# Shaping a nanobody against a Ner DNA-binding domain

The target is a Ner winged helix-turn-helix DNA-binding domain-containing protein from Alphaproteobacteria.

Target sequence: MGKPKTVLDWQAIKAEVHRRGMTLTALAVRSGFHQSLLRKLNTTTHYEGQAALAAFIDQRPEDLWPTRYPKKTSGILDTAKWPPLESQKSNDHVDIRAAA

Starting nanobody, numbered sequentially along the chain: QVQLQESGGGLVMTGGSLRLSCAVSGRTVSTYTMAWFRQAPGKEREFVSGMLPYIDMTYSADSVKDRFTISRDKTKNTVYLQMNSLKPEDTAVYYCAAKEPGSGLRRFAPENMAYWGQGTQVTVSS

Computed backbone of the complex, before any changes:
């Protein structure tokens, strides 16, 4: 009946980063993002930034932002009219490689 | 299915260097917490060095942190352990391991690793 507490709110996420001696700004830069990216995650979906922040605090990003998963295509972007750029790669690497 | 294959072990003199490799197949190496462990005869397996998914943040045991460096190469889907200033005490079988994100409380505990390589022997002689 009762649910274990498994979801951190945004303030708790920030506190966990700070307890580990890190700031969102420094973590963003160390993760290869613009310095403001991780602070925006409270209100803006960015799957790569979510993965990096979650990795730092050893959580799954879908546990921290359950309503943002499964990953979604933007409701505004019409990819039939505006196909993805030829050279653009998603940070969600396709895990099917011809590795065998 | 993820498979890990270590290589690069061997015999080296005290003060020498070796670079171990861990080839990862099945999935992109950046998506796992990657770690090296080692086990000397008669001792428990111990953490050596590890690396977080997606970011270049690394951790090392105090006994090796000024001598060993973990890195990864996404192009080759491989993790490396550069071992410098080797000592006889570094003699052990070295294991590559991978942990799923959020799969356990301690990211570098052996019991939380989902995948293990078979190990590569490093022997440091006087």
């Amino acid at each position: 009946m009762g649910k274990p507490k498994t979801v951190l709110d945004w303030q708790a996420i920030k506190a966990e980063v700070h307890r580990r001696g890190m700031t969102l700004t420094a973590l963003a830069v160390r993760s290869g993002f613009h310095q403001s990216l991780l602070r925006k995650l409270n209100t803006t979906t960015h799957y790569e930034g979510q993965a990096a922040l979650a990795a730092f605090i050893d959580q799954r990003p879908e546990d921290l932002w359950p309503t943002r998963y499964p990953k979604k295509t933007s409701g505004i972007l019409d990819t039939a009219k505006w196909p993805p750029l030829e050279s653009q790669k998603s940070n969600d690497h396709v895990d099917i490689r011809a590795a065998a | 299915q993820v498979q890990l294959q270590e290589s690069g072990g061997g015999l080296v003199m005290t003060g020498g260097s070796l670079r171990l490799s861990c080839a990862v197949s099945g999935r992109t190496v950046s998506t796992y917490t990657m770690a090296w462990f080692r086990q000397a005869p008669g001792k428990e397996r111990e953490f050596v060095s590890g690396m977080l998914p997606y970011i270049d943040m690394t951790y090392s045991a105090d006994s090796v942190k000024d001598r060993f460096t973990i890195s990864r190469d996404k192009t080759k889907n491989t993790v490396y352990l550069q071992m410098n200033s080797l000592k006889p005490e570094d003699t052990a079988v070295y294991y590559c391991a991978a942990k799923e994100p959020g799969s356990g409380l301690r990211r570098f505990a052996p019991e939380n690793m989902a995948y293990w390589g078979q190990g590569t022997q490093v022997t440091v002689s006087s």

All structures and outcomes here are computed rather than measured, and real binding may differ.

## CDR2 and CDR3 at the target's helix and loop

What happens if the binder changes arginine 27 to lysine, tyrosine 54 to leucine and proline 101 to tyrosine? Computed binding goes down. In the starting design, Tyr54 of CDR2 rests on the target's helical Ala51, Pro101 of CDR3 grazes target Arg60, and Arg27 of CDR1 has no steady contact. The new design cannot be placed reliably, and no single change can be blamed.

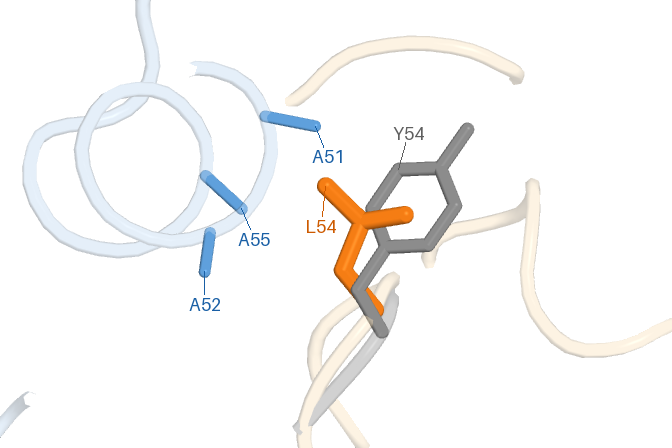
Tyrosine 54 to leucine near target Ala51, Ala52 and Ala55, with the old side chain gray, the new one orange and target residues blue. Each close-up shows one of several predicted models, with close polar atoms joined by dashes; only those that persist from model to model count as bonds in the text.

Starting afresh, what about glycine 26 to alanine, leucine 52 to glutamate and tyrosine 59 to phenylalanine? This design is predicted to bind worse. Originally Leu52 packs against target Phe56, Tyr59 brushes the same ring, and Gly26 has no lasting contact. Afterwards no dependable pose emerges. A charge beside that hydrophobic ring may be costly, though it is not tested separately.

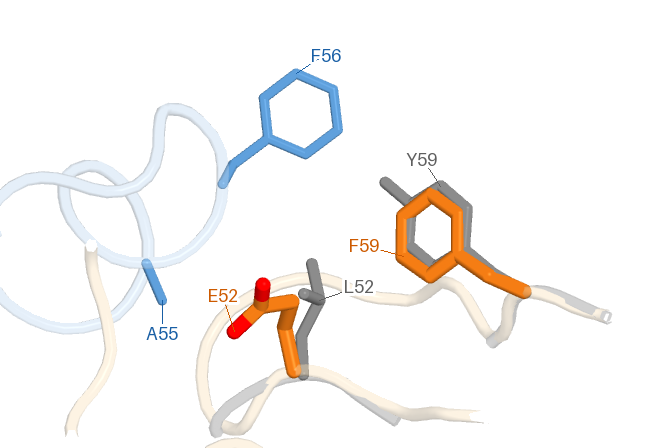
Leucine 52 to glutamate and tyrosine 59 to phenylalanine, with target Ala55 and Phe56.

How does the starting design take arginine 107 to methionine in CDR3? The change is predicted to weaken binding. Although Arg107 lies near a like charge, target Arg20, it hydrogen-bonds to the backbone of target Phe56 and leans on target Asp58. Methionine removes the repulsion but cannot donate that bond, and the pose becomes uncertain. The bond seems to matter more.

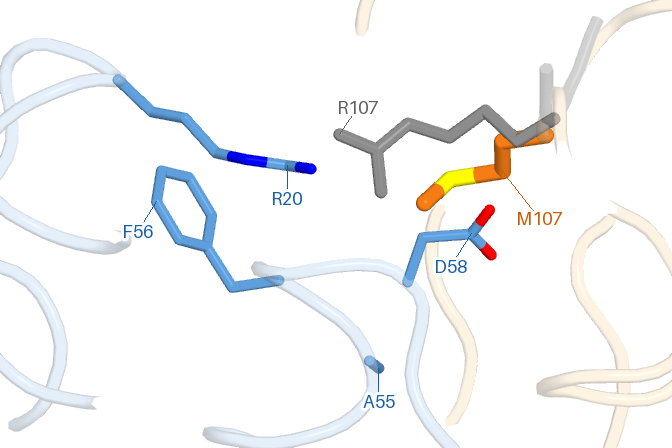
Arginine 107 to methionine, with target Arg20, Ala55, Phe56 and Asp58.

What if the starting design instead changes tyrosine 54 to valine, isoleucine 55 to valine and leucine 105 to arginine? Computed binding goes up, making this the best design so far. The binder shifts, and Val54 covers target Ala51 and Ala55, where tyrosine reached only Ala51. Val55 keeps isoleucine's contact with target Ala52. Arg105 loses leucine's faint touch on target Asp58, while Pro101 settles against target Arg60. A compact side chain may suit the flat alanine surface, but the three changes share the credit and carry forward together.

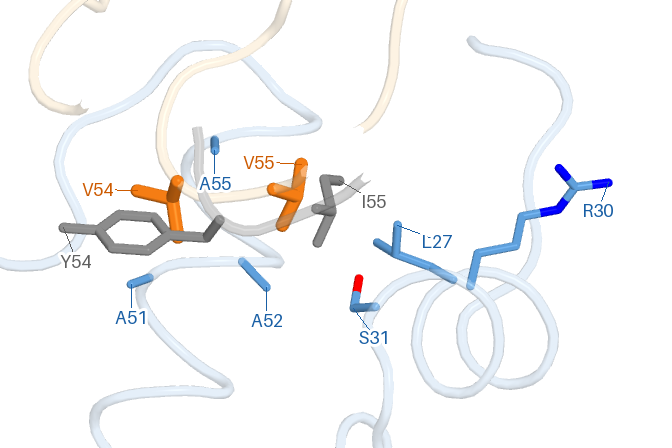
Tyrosine 54 to valine and isoleucine 55 to valine, with target Ala51, Ala52 and Ala55.

Building on that, where do valine 54 to serine, valine 55 to tyrosine and arginine 107 to phenylalanine lead? The design ranks far worse. The valines had covered the target's alanines, and Arg107 had bonded to the backbone of target Ala55 and Phe56. Now there is no trustworthy pose. Serine offers less hydrophobic surface, tyrosine adds bulk and phenylalanine has no side-chain donor, so each could contribute.

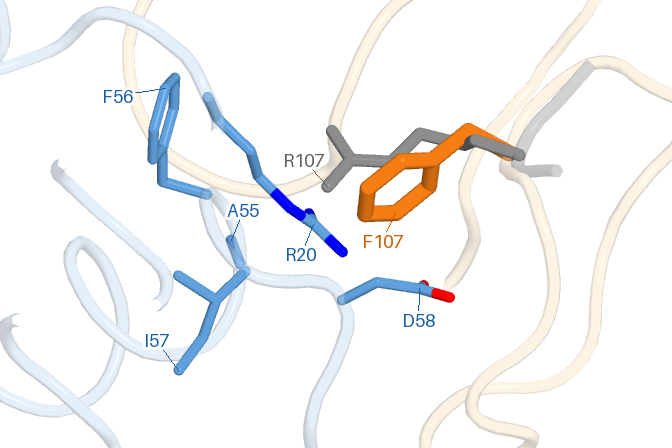
Arginine 107 to phenylalanine, with target Arg20, Ala55, Phe56 and Asp58.

How do threonine 31 to arginine, methionine 57 to leucine and arginine 107 to proline compare with the best design so far? They are predicted to weaken binding greatly. Thr31 has no steady partner, but Met57 of CDR2 lies across target Leu27, Arg30 and Phe56. Branched leucine may fit there less easily. With no reliable pose, however, its effect cannot be separated from the loss of Arg107's hydrogen bonds.

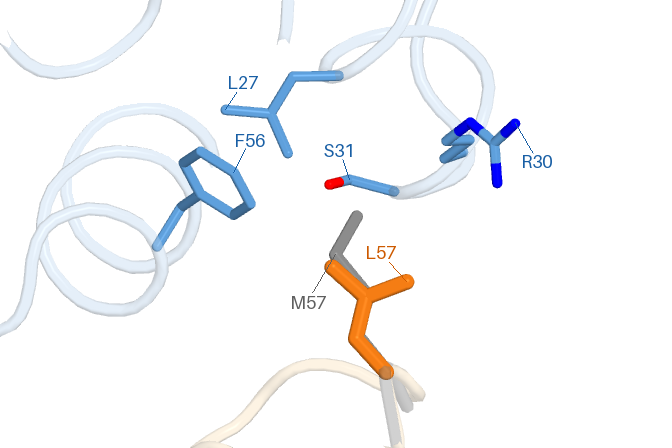
Methionine 57 to leucine, with target Leu27, Arg30 and Phe56.

And methionine 57 to glutamate, lysine 99 to valine and glutamate 100 to lysine? Computed binding drops sharply. Before these changes, Lys99 forms a salt bridge with target Asp58, which Glu100 only skims. Valine cannot form that bridge, and glutamate brings charge to Met57's largely hydrophobic patch. Either could explain why the binder finds no convincing position.

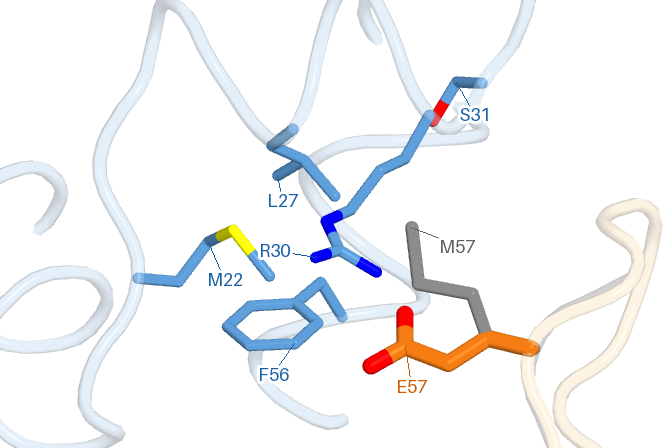
Methionine 57 to glutamate, with target Met22, Leu27, Arg30 and Phe56.

What comes of valine 54 to proline, glycine 102 to alanine and arginine 107 to lysine? This is expected to be a much weaker binder. Gly102 had used its backbone to hydrogen-bond with target Asp58, an approach that a methyl group might hinder. Lysine keeps Arg107's charge but has fewer donors, and proline could reshape CDR2 over the target's alanines. The resulting pose is too uncertain to tell which matters.

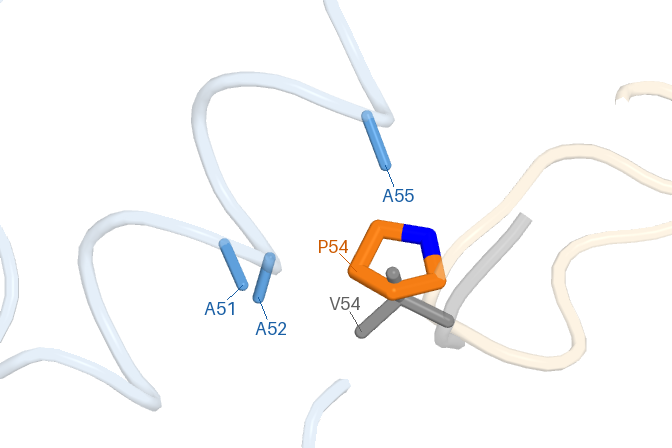
Valine 54 to proline, with target Ala51, Ala52 and Ala55.

What does proline 101 to methionine do alone? The design ranks worse than the best design so far. Pro101 packs on target Arg60, whereas the methionine version has no clear placement. Proline's ring may also hold CDR3 in shape for the neighboring backbone bonds, which a flexible side chain would not do.

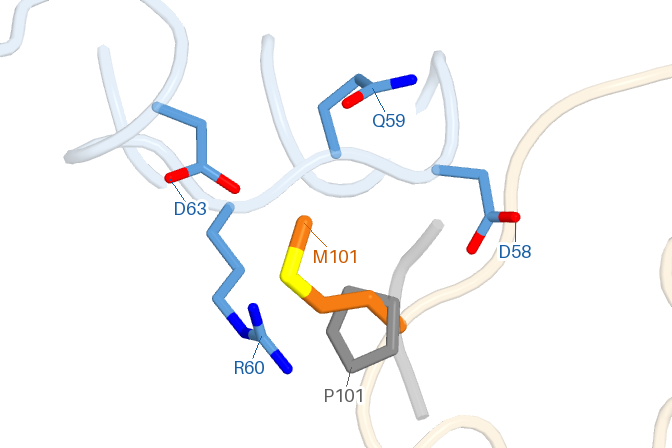
Proline 101 to methionine, with target Asp58, Gln59 and Arg60.

Suppose the changes are valine 54 to lysine, proline 101 to glutamate and arginine 107 to glycine? Binding is predicted to be far weaker, and the pose is unresolved. Glutamate might seem a natural partner for target Arg60, where Pro101 rests. But the design also puts a charge over the target's alanines and deletes Arg107's side chain, so any benefit could be masked.

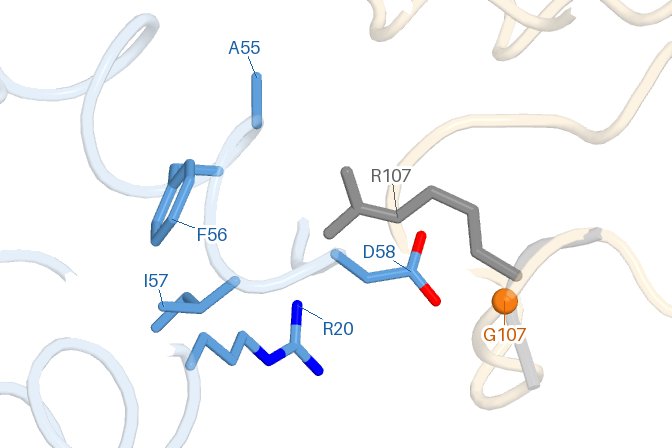
Arginine 107 to glycine, with target Arg20, Ala55, Phe56 and Asp58.

How about valine 54 to phenylalanine, methionine 57 to proline and arginine 107 to proline? Computed binding falls steeply. These positions had met the target's alanines, the patch around target Leu27 and the backbone of the target helix, respectively. No credible pose remains. Proline lacks both methionine's reach and arginine's donors, so the result says little about phenylalanine itself.

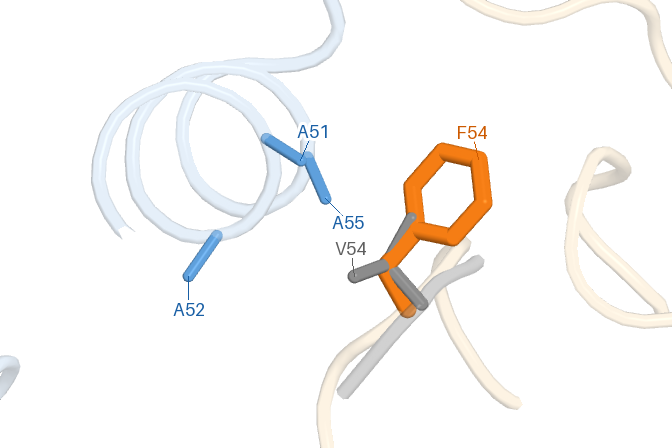
Valine 54 to phenylalanine, with target Ala51, Ala52 and Ala55.

What follows from leucine 52 to proline, proline 53 to isoleucine and valine 55 to isoleucine, all in CDR2? The design is expected to be a stronger binder and becomes the best design so far. In a shifted pose, Ile55 spans target Ala52, Ala55 and Phe56, where valine met only Ala52. Pro52 gives up leucine's packing on target Phe56 and just grazes target Ala55. Position 53 moves from target Ala55 to target Ile96.

Elsewhere, Thr31 gains target Pro61, Val54 leaves the target's alanines, and Arg107 moves away from target Arg20. Isoleucine's wider coverage may help, but the starting design also had Ile55, so its surroundings probably matter.

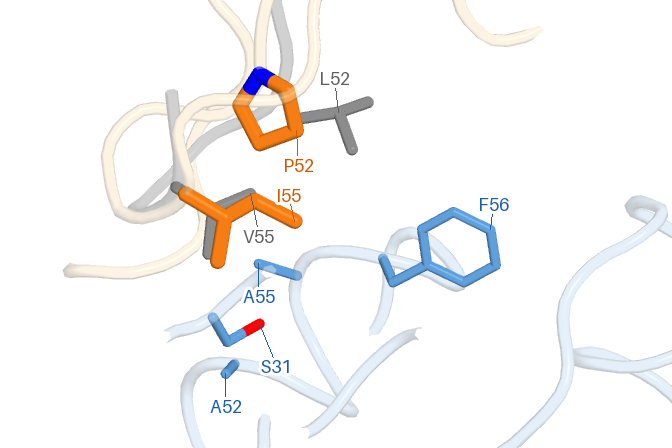
Valine 55 to isoleucine and leucine 52 to proline, with target Ala52, Ala55 and Phe56.

With those changes kept, what about threonine 31 to aspartate, methionine 57 to phenylalanine and arginine 107 to methionine? The design is predicted to bind much worse. Thr31 had rested on target Pro61, and Met57 on target Arg30 and Phe56. Arg107 had supplemented its backbone bonds with a salt bridge to target Asp58. The new pose is unreliable. Methionine at 107 is a likely contributor, given its earlier result alone.

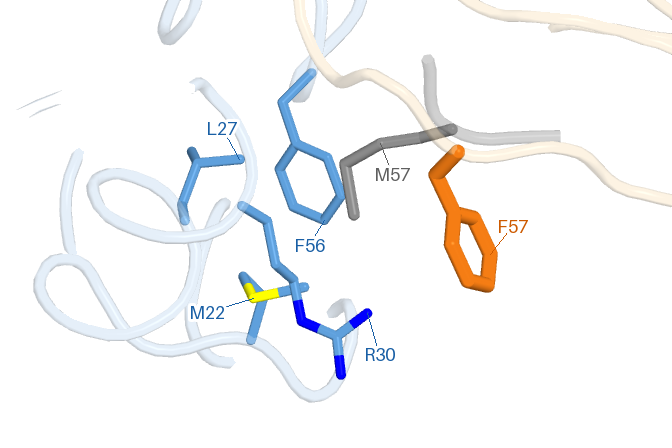
Methionine 57 to phenylalanine, with target Met22, Leu27, Arg30 and Phe56.

What happens with isoleucine 53 to proline and serine 103 to glycine? The pair is predicted to strengthen binding, giving a new best design so far. The binder shifts again: Pro53 trades target Ile96 for Ala55, and Val54 regains target Ala51 and Ala55. Gly103 lightly touches target Asp58 and Gln59, where serine had no steady contact, and Gly102 gains a backbone hydrogen bond to that aspartate. Thr31 and Pro101 lose their packing on target Pro61 and Gln59, respectively. Glycine may let CDR3 nestle closer while proline reseats CDR2, though neither is isolated.

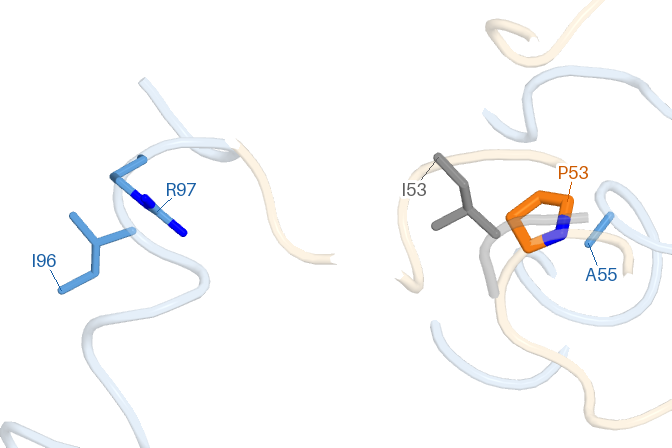
Isoleucine 53 to proline, with target Ala55, Ile96 and Arg97.

## Around the rim of the interface

From that design, what is the effect of tyrosine 59 to methionine in CDR2? Computed binding goes down a long way. Tyr59 only brushes target Phe56, and methionine makes no steady contact, yet the whole binder moves. Gly102 loses a hydrogen bond to target Asp58, and Gly104 loses bonds to target Arg20 and Asp58. Arg107 gains a salt bridge with Asp58, apparently too little to compensate. The tyrosine ring may support the binding geometry more than its light contact suggests.

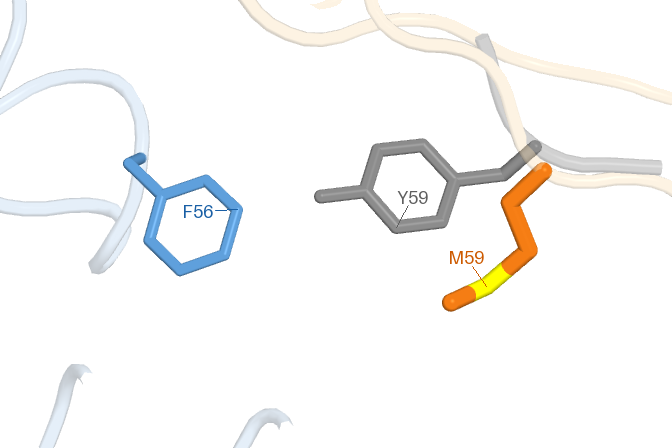
Tyrosine 59 to methionine, with target Phe56.

And tyrosine 32 to leucine in CDR1? The design ranks better and takes over as the best design so far. Neither side chain touches the target steadily, and Arg105 even loses a salt bridge with target Glu16. The contacts do not explain this gain.

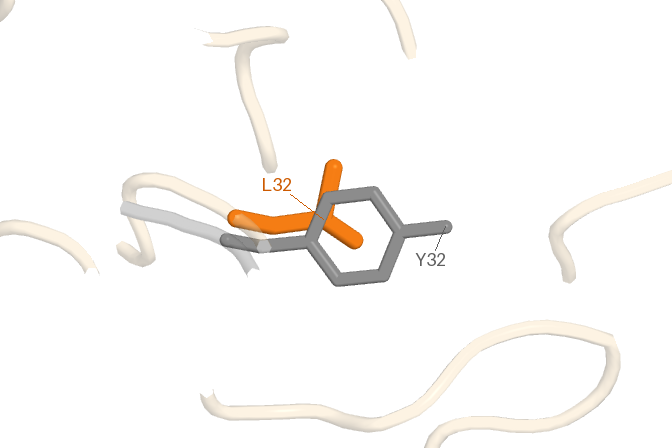
Tyrosine 32 to leucine, with no target residue close enough to be drawn.

With Leu32 in place, how does glutamate 100 to tyrosine in CDR3 fare? It is expected to make a far weaker binder. Glu100 makes only glancing contact with target Asp58, yet tyrosine leaves the binder without a dependable pose. That contact hardly explains the loss; perhaps glutamate helps organize the loop.

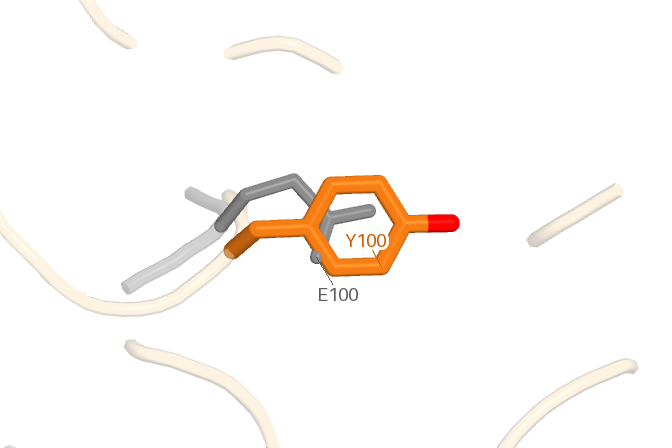
Glutamate 100 to tyrosine, with no target residue close enough to be drawn.

## What this target wants from a binder

The best design overall differs from the start by Leu32, Pro52, Val54, Gly103 and Arg105. It ranks far better than the start, and its interface is predicted with moderate confidence.

Final sequence: QVQLQESGGGLVMTGGSLRLSCAVSGRTVSTLTMAWFRQAPGKEREFVSGMPPVIDMTYSADSVKDRFTISRDKTKNTVYLQMNSLKPEDTAVYYCAAKEPGGGRRRFAPENMAYWGQGTQVTVSS

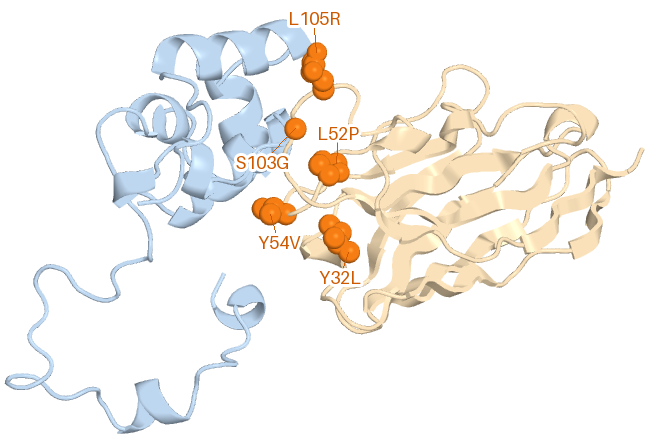
The final complex, with the target pale blue, the binder pale orange and side chains that differ from the start as orange spheres.

The predictions favor a compact hydrophobic CDR2, with Pro53, Val54 and Ile55 covering target Ala51, Ala52, Ala55 and Phe56. Beside them, flexible Met57 reaches target Met22, Leu27, Arg30 and Phe56.

In CDR3 they favor polar contacts centered on target Asp58: a salt bridge from Lys99 and backbone hydrogen bonds from Gly102 and Gly104. Arg107 supplies donors to the backbone of target Ala55 and Phe56 and appears worth keeping despite nearby target Arg20.

They disfavor replacing Arg107 and, on the weaker evidence of combined changes, putting charges on CDR2's hydrophobic face. Single changes at Tyr59, Glu100 and Pro101 also lower computed binding, so a residue with little contact should not be assumed free to change.